# A nanobody on the strands of a cohesin domain

A threonine on a β-strand near the start of the target chain offers a binder both a hydroxyl for hydrogen bonding and a methyl group to lean on. It belongs to a cohesin domain-containing protein from unclassified Acidobacteriota, and our binder is a nanobody of 113 residues.

Target sequence: MRVGSGPYTVPISVAGASRLSTITISVTYNPALVRVRSVQEGTFMRQGGIAPAFNSQVDEKSGRIDIVITRPGDQTGASTAGLLAAILLEPLAAGTGSLAVTGSATVPGGASAPLQFLPAGITVR

Starting nanobody: DVQLQASGGGSVQAGGSLRLSCVASQNIDIDLFAGWYRQVPGSQRERVALIQFDDIEYAGSVEGRFTISRDNAKNSIYLQMNNLKPEDSAVYYCRALASRFYWGQGTQVTVSS

Predicted starting complex, target first:
Amino acid sequence: MRVGSGPYTVPISVAGASRLSTITISVTYNPALVRVRSVQEGTFMRQGGIAPAFNSQVDEKSGRIDIVITRPGDQTGASTAGLLAAILLEPLAAGTGSLAVTGSATVPGGASAPLQFLPAGITVR
Amino acid sequence: DVQLQASGGGSVQAGGSLRLSCVASQNIDIDLFAGWYRQVPGSQRERVALIQFDDIEYAGSVEGRFTISRDNAKNSIYLQMNNLKPEDSAVYYCRALASRFYWGQGTQVTVSS
Repeated sequence: MRVGSGPYTVPISVAGASRLSTITISVTYNPALVRVRSVQEGTFMRQGGIAPAFNSQVDEKSGRIDIVITRPGDQTGASTAGLLAAILLEPLAAGTGSLAVTGSATVPGGASAPLQFLPAGITVR
Repeated sequence: DVQLQASGGGSVQAGGSLRLSCVASQNIDIDLFAGWYRQVPGSQRERVALIQFDDIEYAGSVEGRFTISRDNAKNSIYLQMNNLKPEDSAVYYCRALASRFYWGQGTQVTVSS
């Protein structure tokens, strides 16, 4: 990313999923390097024509994004792979940091399903 | 895996028009991201026209001359290029988002003076 360039899209995705009903995502970032312009819903949790509940909160002071996506009343769940969310970032200052992503998920009925995300390095010039 | 097929390039005289197309082999998240980039030999790829959700951005050198559009039903991204100039000569690449970003293979645009 370059300071003064337009916003950059960072995808948050899942692969190898089996019947996910609720997903909670926590993203940490360095708020001195980037500002969150928006958090947009991806299409993974819309599988089968479901309209999920998508809620996000950004704490710019601490550099934290919390996302909860729920498929209300669905007994099928969402499977395989797809985009959970997209984060639009605006670079503020030159530097190196990371975009750390953690999360958890449940299947219909409430049993947990593990999720794994790789941290992303962010370099602003 | 998604494959993006870019087409519509060619040779034109300055002042001419071309329309680039990019067709995805599978559904893409076209509402969130659609992009055209270009590259001349020895340079980095540069942003030409991007749609990021509701935001549309053009490089200053093409604003007013190029128009990006998309057609969700056809999984397609377009670039209408009008009033072409020799400095617009490059390989044009589309970029789309599904579970991750994908690049098209490129289509050559050559503008003669």

All structures and outcomes here are computed, and no affinity has been measured. Numbering runs sequentially along each chain rather than following an antibody scheme. Each variant mutates the nanobody and is compared with the parent sequence, the best design up to that point.

## The strand around target Thr9

The binder bearing phenylalanine 101 to isoleucine is predicted to stick far worse than the parent sequence. In CDR3, the nanobody's Phe101 rests against target Thr9 and Pro11, while the variant has no reliable docked position. A branched side chain probably cannot replace a flat ring lying against proline.

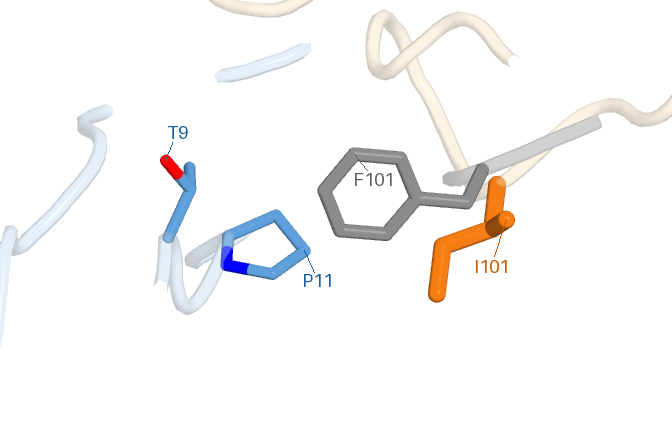
Phenylalanine 101 to isoleucine, laid onto the parent's pose by Thr9 and Pro11, with the old side chain gray, the new one orange and target residues blue. These views use one predicted model apiece and draw its polar contacts as dashes; only those that persist from model to model count as bonds in the text.

For phenylalanine 33 to tryptophan, in CDR1, the prediction is a gain of affinity. The old ring only grazes target Thr9, whereas the larger indole settles against it. The nanobody's Phe53 also gains contact with target Thr9 and Ile87, although its Arg47 loses a hydrogen bond to the backbone of target Pro7. Fuller packing seems to outweigh that loss, and Trp33 joins the parent sequence.

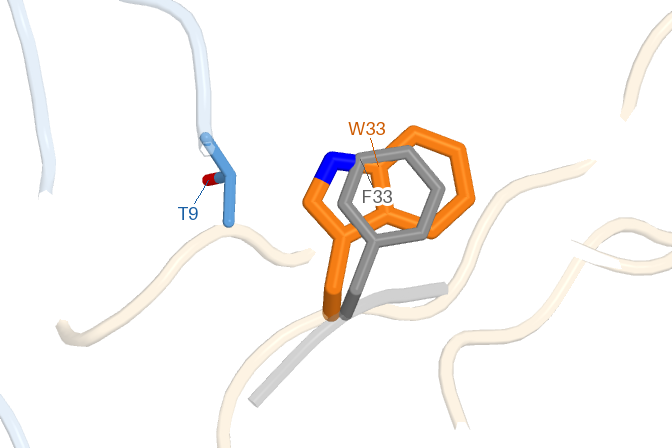
Phenylalanine 33 to tryptophan, beside target Thr9.

## CDR2 and the target's strands

Introduce aspartate 54 to glutamine and you get a decline in predicted binding. Neither side chain holds a steady contact with the target, but the neighboring Phe53 loses touch with target Ile87. The effect may be indirect, through the shape of the loop.

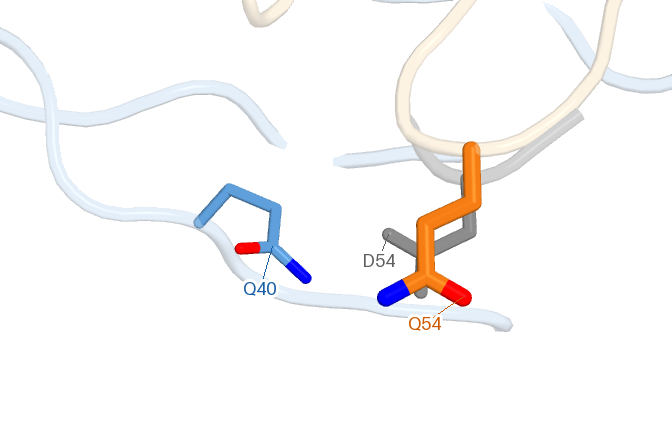
Aspartate 54 to glutamine, shown with target Gln40.

With aspartate 54 to glycine, the binder is expected to hold on better than its parent. Glycine makes no lasting target contact either. Elsewhere, the nanobody's Leu32 gains target Ala86, its Asp29 loses a hydrogen bond to target Thr43 and contact with Leu83, and its Asp55 loses a salt bridge to target Arg37. These shifts don't explain the gain, though glycine may let the loop bend more comfortably. Gly54 is carried forward.

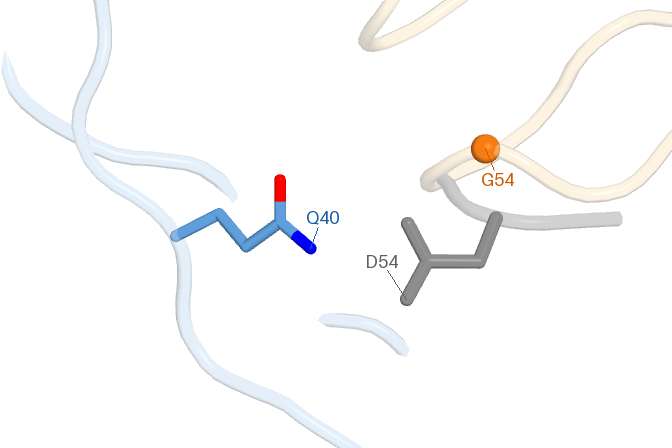
Aspartate 54 to glycine, shown with target Gln40.

For glutamine 52 to phenylalanine, the forecast is a large loss of affinity. Gln52 hydrogen-bonds to the backbone of target Pro7 and Thr9 and to the Thr9 side chain, while touching Leu88. The ring keeps Leu88 but cannot form those bonds, a likely cause of the loss. The binder also appears to shift: Phe52 meets target Arg125, Trp33 meets target Thr123, and Arg47 bonds to the Arg125 backbone, bringing like charges together.

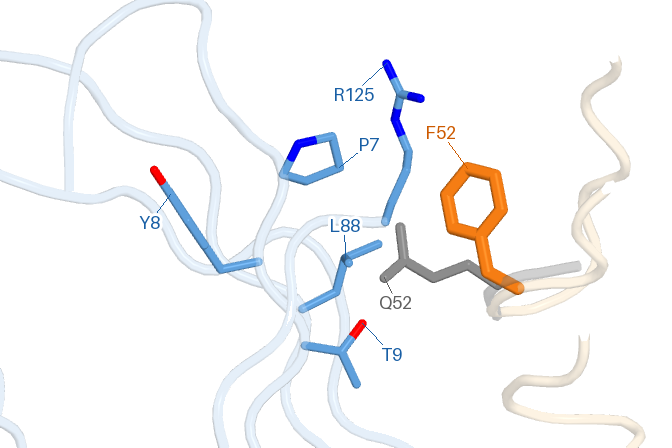
Glutamine 52 to phenylalanine, among target Pro7, Tyr8, Thr9, Leu88 and Arg125.

Make the mutation phenylalanine 53 to isoleucine and modelled binding falls steeply. The parent's ring spreads across target Thr9, Ser38, Gln40, Ala86, Ile87 and Leu88, but the variant cannot be placed with confidence. Being hydrophobic is apparently not enough here.

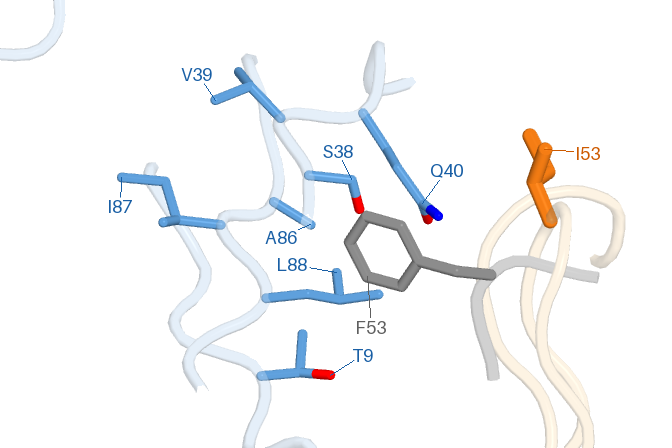
Phenylalanine 53 to isoleucine, near target Thr9, Gln40, Ala86 and Leu88.

The binder carrying phenylalanine 53 to valine is also predicted to stick far worse than the parent sequence, and its placement is again uncertain. Valine is shorter still and presumably cannot bridge the strands that the ring covers.

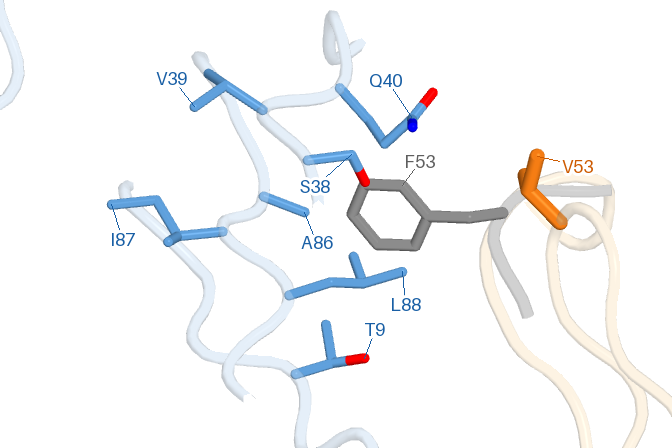
Phenylalanine 53 to valine, near target Ser38, Gln40, Ile87 and Leu88.

## Either side of target Leu83

For aspartate 29 to glutamate, in CDR1, the computed outcome is higher affinity. Asp29 only rests against target Thr43. Glutamate hydrogen-bonds to both the backbone and the side chain of that loop residue, and lies against target Gly42 and Leu83 as well. The extra methylene seems to bring the carboxylate within reach of its partners. Glu29 enters the parent sequence.

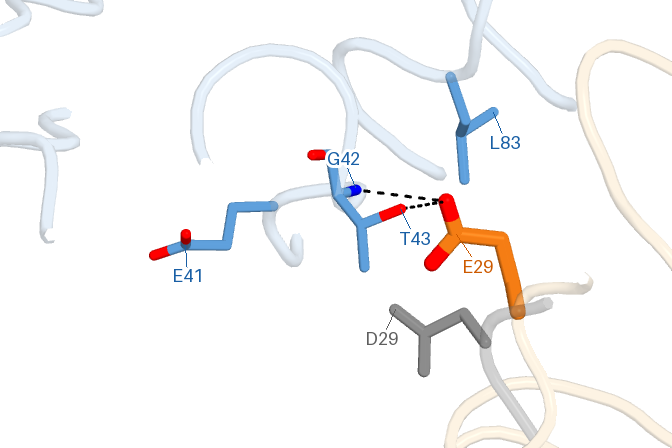
Aspartate 29 to glutamate, with target Gly42, Thr43 and Leu83.

Introduce serine 99 to glutamate, in CDR3, and predicted binding stays about the same. Both residues make a backbone hydrogen bond to target Ser13 and touch Gly82. The longer side chain adds no new contact, and the parent keeps its serine.

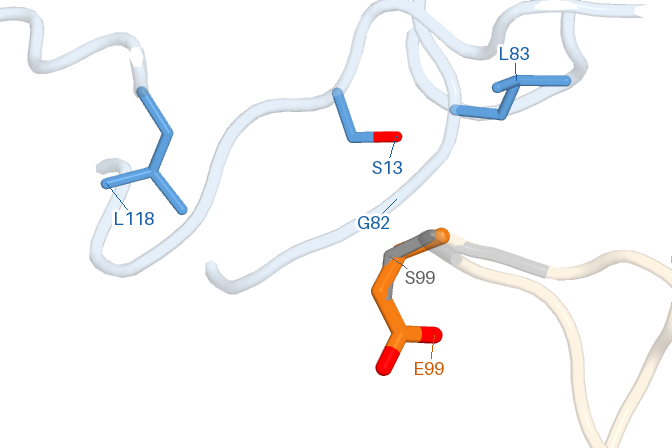
Serine 99 to glutamate, with target Ser13, Gly82, Leu83 and Leu118.

## Nanobody positions 53 and 101

A binder with phenylalanine 53 to aspartate is expected to grip far more weakly than the parent. No dependable arrangement of the complex emerges. The mutation removes the ring and would put a charge near target Ala86, Ile87 and Leu88, which probably compensate poorly for the water it must shed.

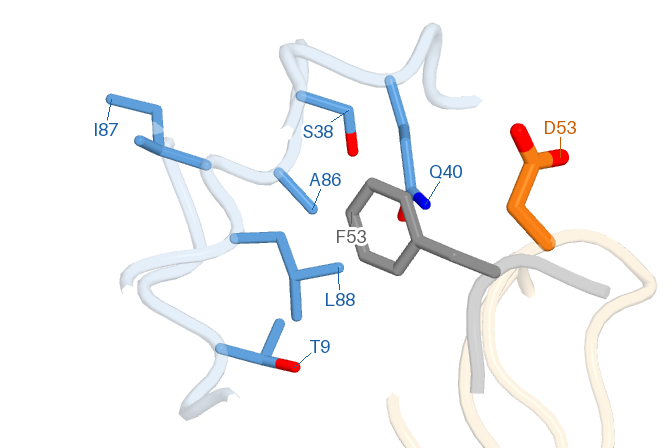
Phenylalanine 53 to aspartate, near target Ala86, Ile87 and Leu88.

For phenylalanine 53 to leucine, the prediction is a sharp drop in affinity. Leucine retains only target Gln40 and Leu88 from the ring's footprint, and the nanobody's Gln52 loses its bond to the target's Thr9 backbone. The salt bridge from Asp55 to target Arg37 returns, but evidently does not make up the difference.

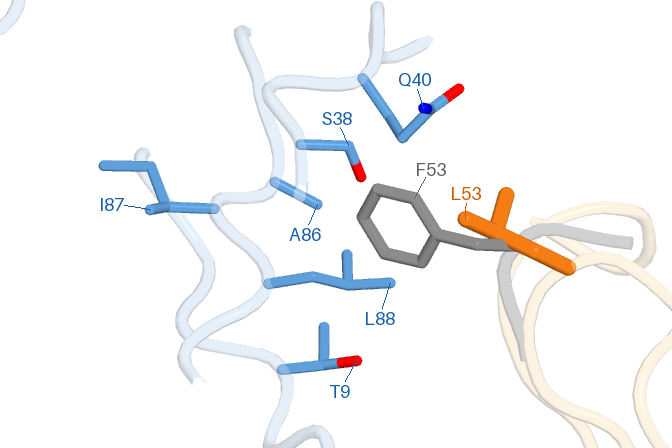
Phenylalanine 53 to leucine, near target Thr9, Gln40 and Leu88.

Swap phenylalanine 101 to glycine and the result is a large decline in modelled binding. No side chain remains to cover target Thr9 and Pro11, and the binder finds no convincing position. Together with the isoleucine variant, this suggests that the ring itself matters.

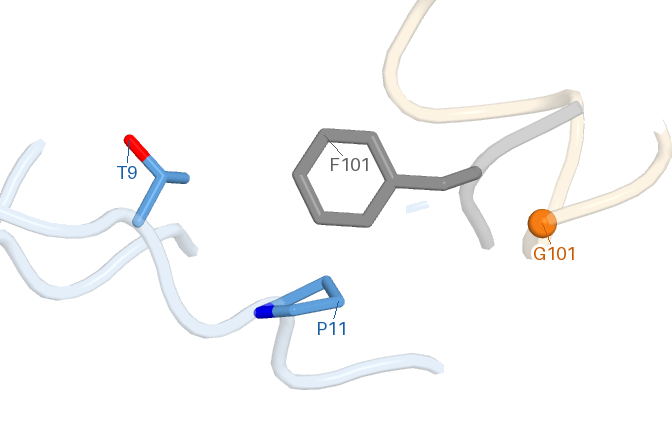
Phenylalanine 101 to glycine, laid onto the parent's pose by target Thr9 and Pro11.

## Around target Thr43, Gln40 and Ser13

The binder bearing glutamate 29 to threonine is predicted to hold far less well than the parent sequence. Threonine still touches target Thr43, but the hydrogen bonds disappear, as do the contacts with Gly42 and Leu83. Like aspartate, it is probably too short.

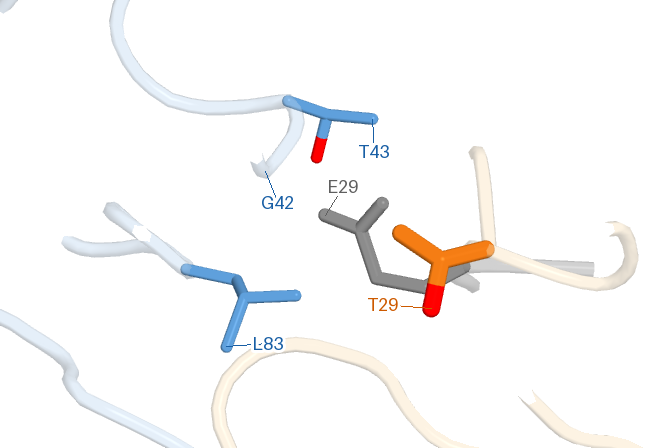
Glutamate 29 to threonine, with target Gly42, Thr43 and Leu83.

For phenylalanine 53 to glycine, the expected outcome is a loss of affinity. Glycine merely brushes target Gln40 and Leu88, while the nanobody's Gln52 gains packing against target Pro7 and its Asp55 pairs with target Arg37. The contacts don't explain why removing the side chain costs less than substituting leucine.

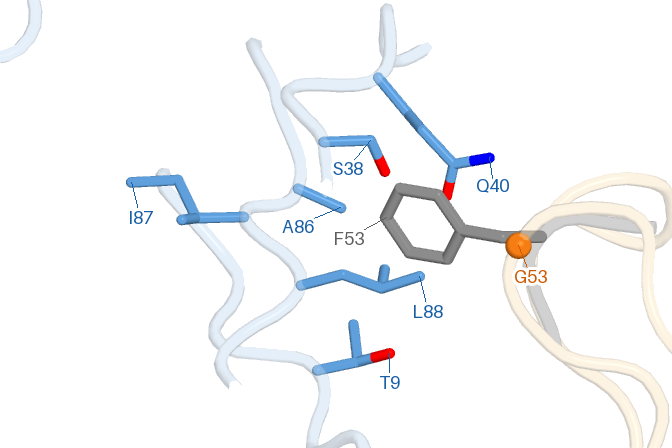
Phenylalanine 53 to glycine, near target Gln40, Ala86 and Leu88.

Introduce serine 99 to arginine and predicted binding declines steeply. Serine sits against target Ser13 and Gly82, whereas this variant's position cannot be pinned down. Since glutamate is tolerated, arginine's greater bulk or positive charge may be responsible.

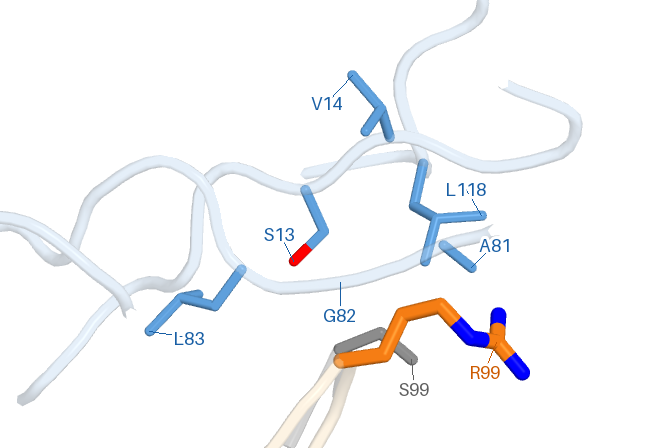
Serine 99 to arginine, laid onto the parent's pose by target Ser13, Gly82 and Leu83.

With glutamate 29 to arginine, the binder is computed to stick far worse than its parent, and the model offers no trustworthy placement. Arginine has length, but it donates hydrogen bonds where glutamate accepts them, which likely suits the backbone NH of target Thr43 poorly.

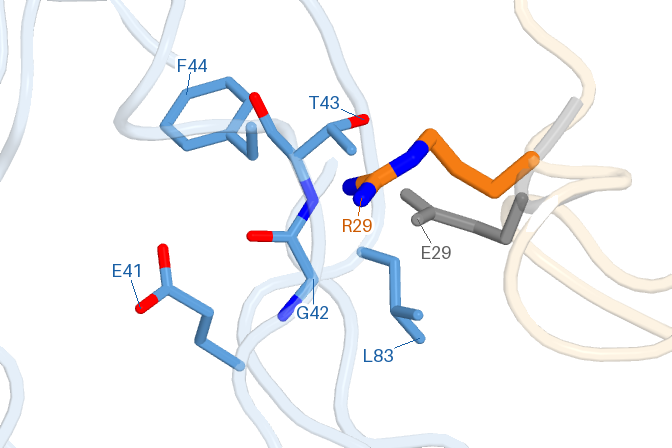
Glutamate 29 to arginine, laid onto the parent's pose by target Gly42, Thr43 and Leu83.

For phenylalanine 53 to methionine, the forecast is lower affinity. The flexible chain reaches target Gln40, Ala86 and Leu88 but gives up Thr9, Ser38 and Ile87. It seems only a partial stand-in for the ring's broad face.

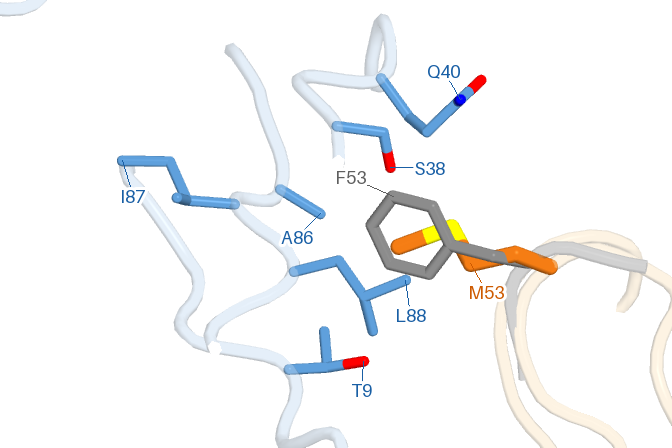
Phenylalanine 53 to methionine, near target Gln40, Ala86 and Leu88.

Put in phenylalanine 53 to threonine and modelled binding weakens. Threonine keeps only target Gln40. The nanobody's Gln52 trades packing against target Leu88 for Pro7, and its Asp55 again pairs with target Arg37. Lost coverage plausibly accounts for the decline, but not for why it is milder than with the similarly shaped valine.

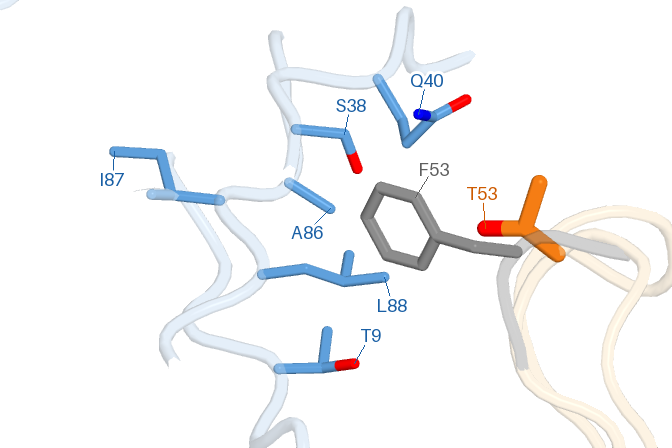
Phenylalanine 53 to threonine, near target Thr9, Gln40 and Leu88.

## What this target wants

The best design combines phenylalanine 33 to tryptophan, aspartate 54 to glycine and aspartate 29 to glutamate. It is predicted to bind far better than the starting nanobody, with a confidently modelled interface.

Final nanobody: DVQLQASGGGSVQAGGSLRLSCVASQNIEIDLWAGWYRQVPGSQRERVALIQFGDIEYAGSVEGRFTISRDNAKNSIYLQMNNLKPEDSAVYYCRALASRFYWGQGTQVTVSS

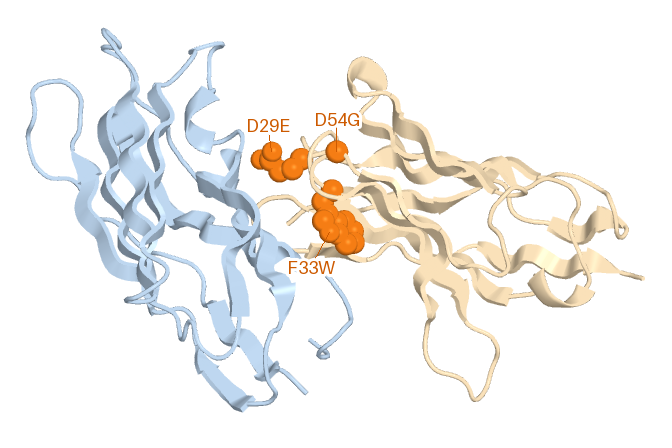
The final complex, with the target pale blue, the binder pale orange and the side chains that differ from the start as orange spheres.

The predictions favor aromatic rings around target Thr9: tryptophan at nanobody position 33, phenylalanine at 101 against Pro11, and phenylalanine at 53 reaching across to Gln40 and Leu88. They also favor well-placed hydrogen bonds, from glutamine at 52 to target Pro7 and Thr9, and from glutamate at 29 to target Thr43. Glycine is preferred at 54, and either serine or glutamate serves at 99. The nanobody's Leu32 and Leu97 add packing, though neither is varied here.

The predictions argue against non-aromatic replacements at 53 or 101, a ring in place of Gln52, glutamine at 54, a shorter side chain at 29, and arginine at 29 or 99. The salt bridge to target Arg37 appears dispensable, and is no substitute for covering the strands.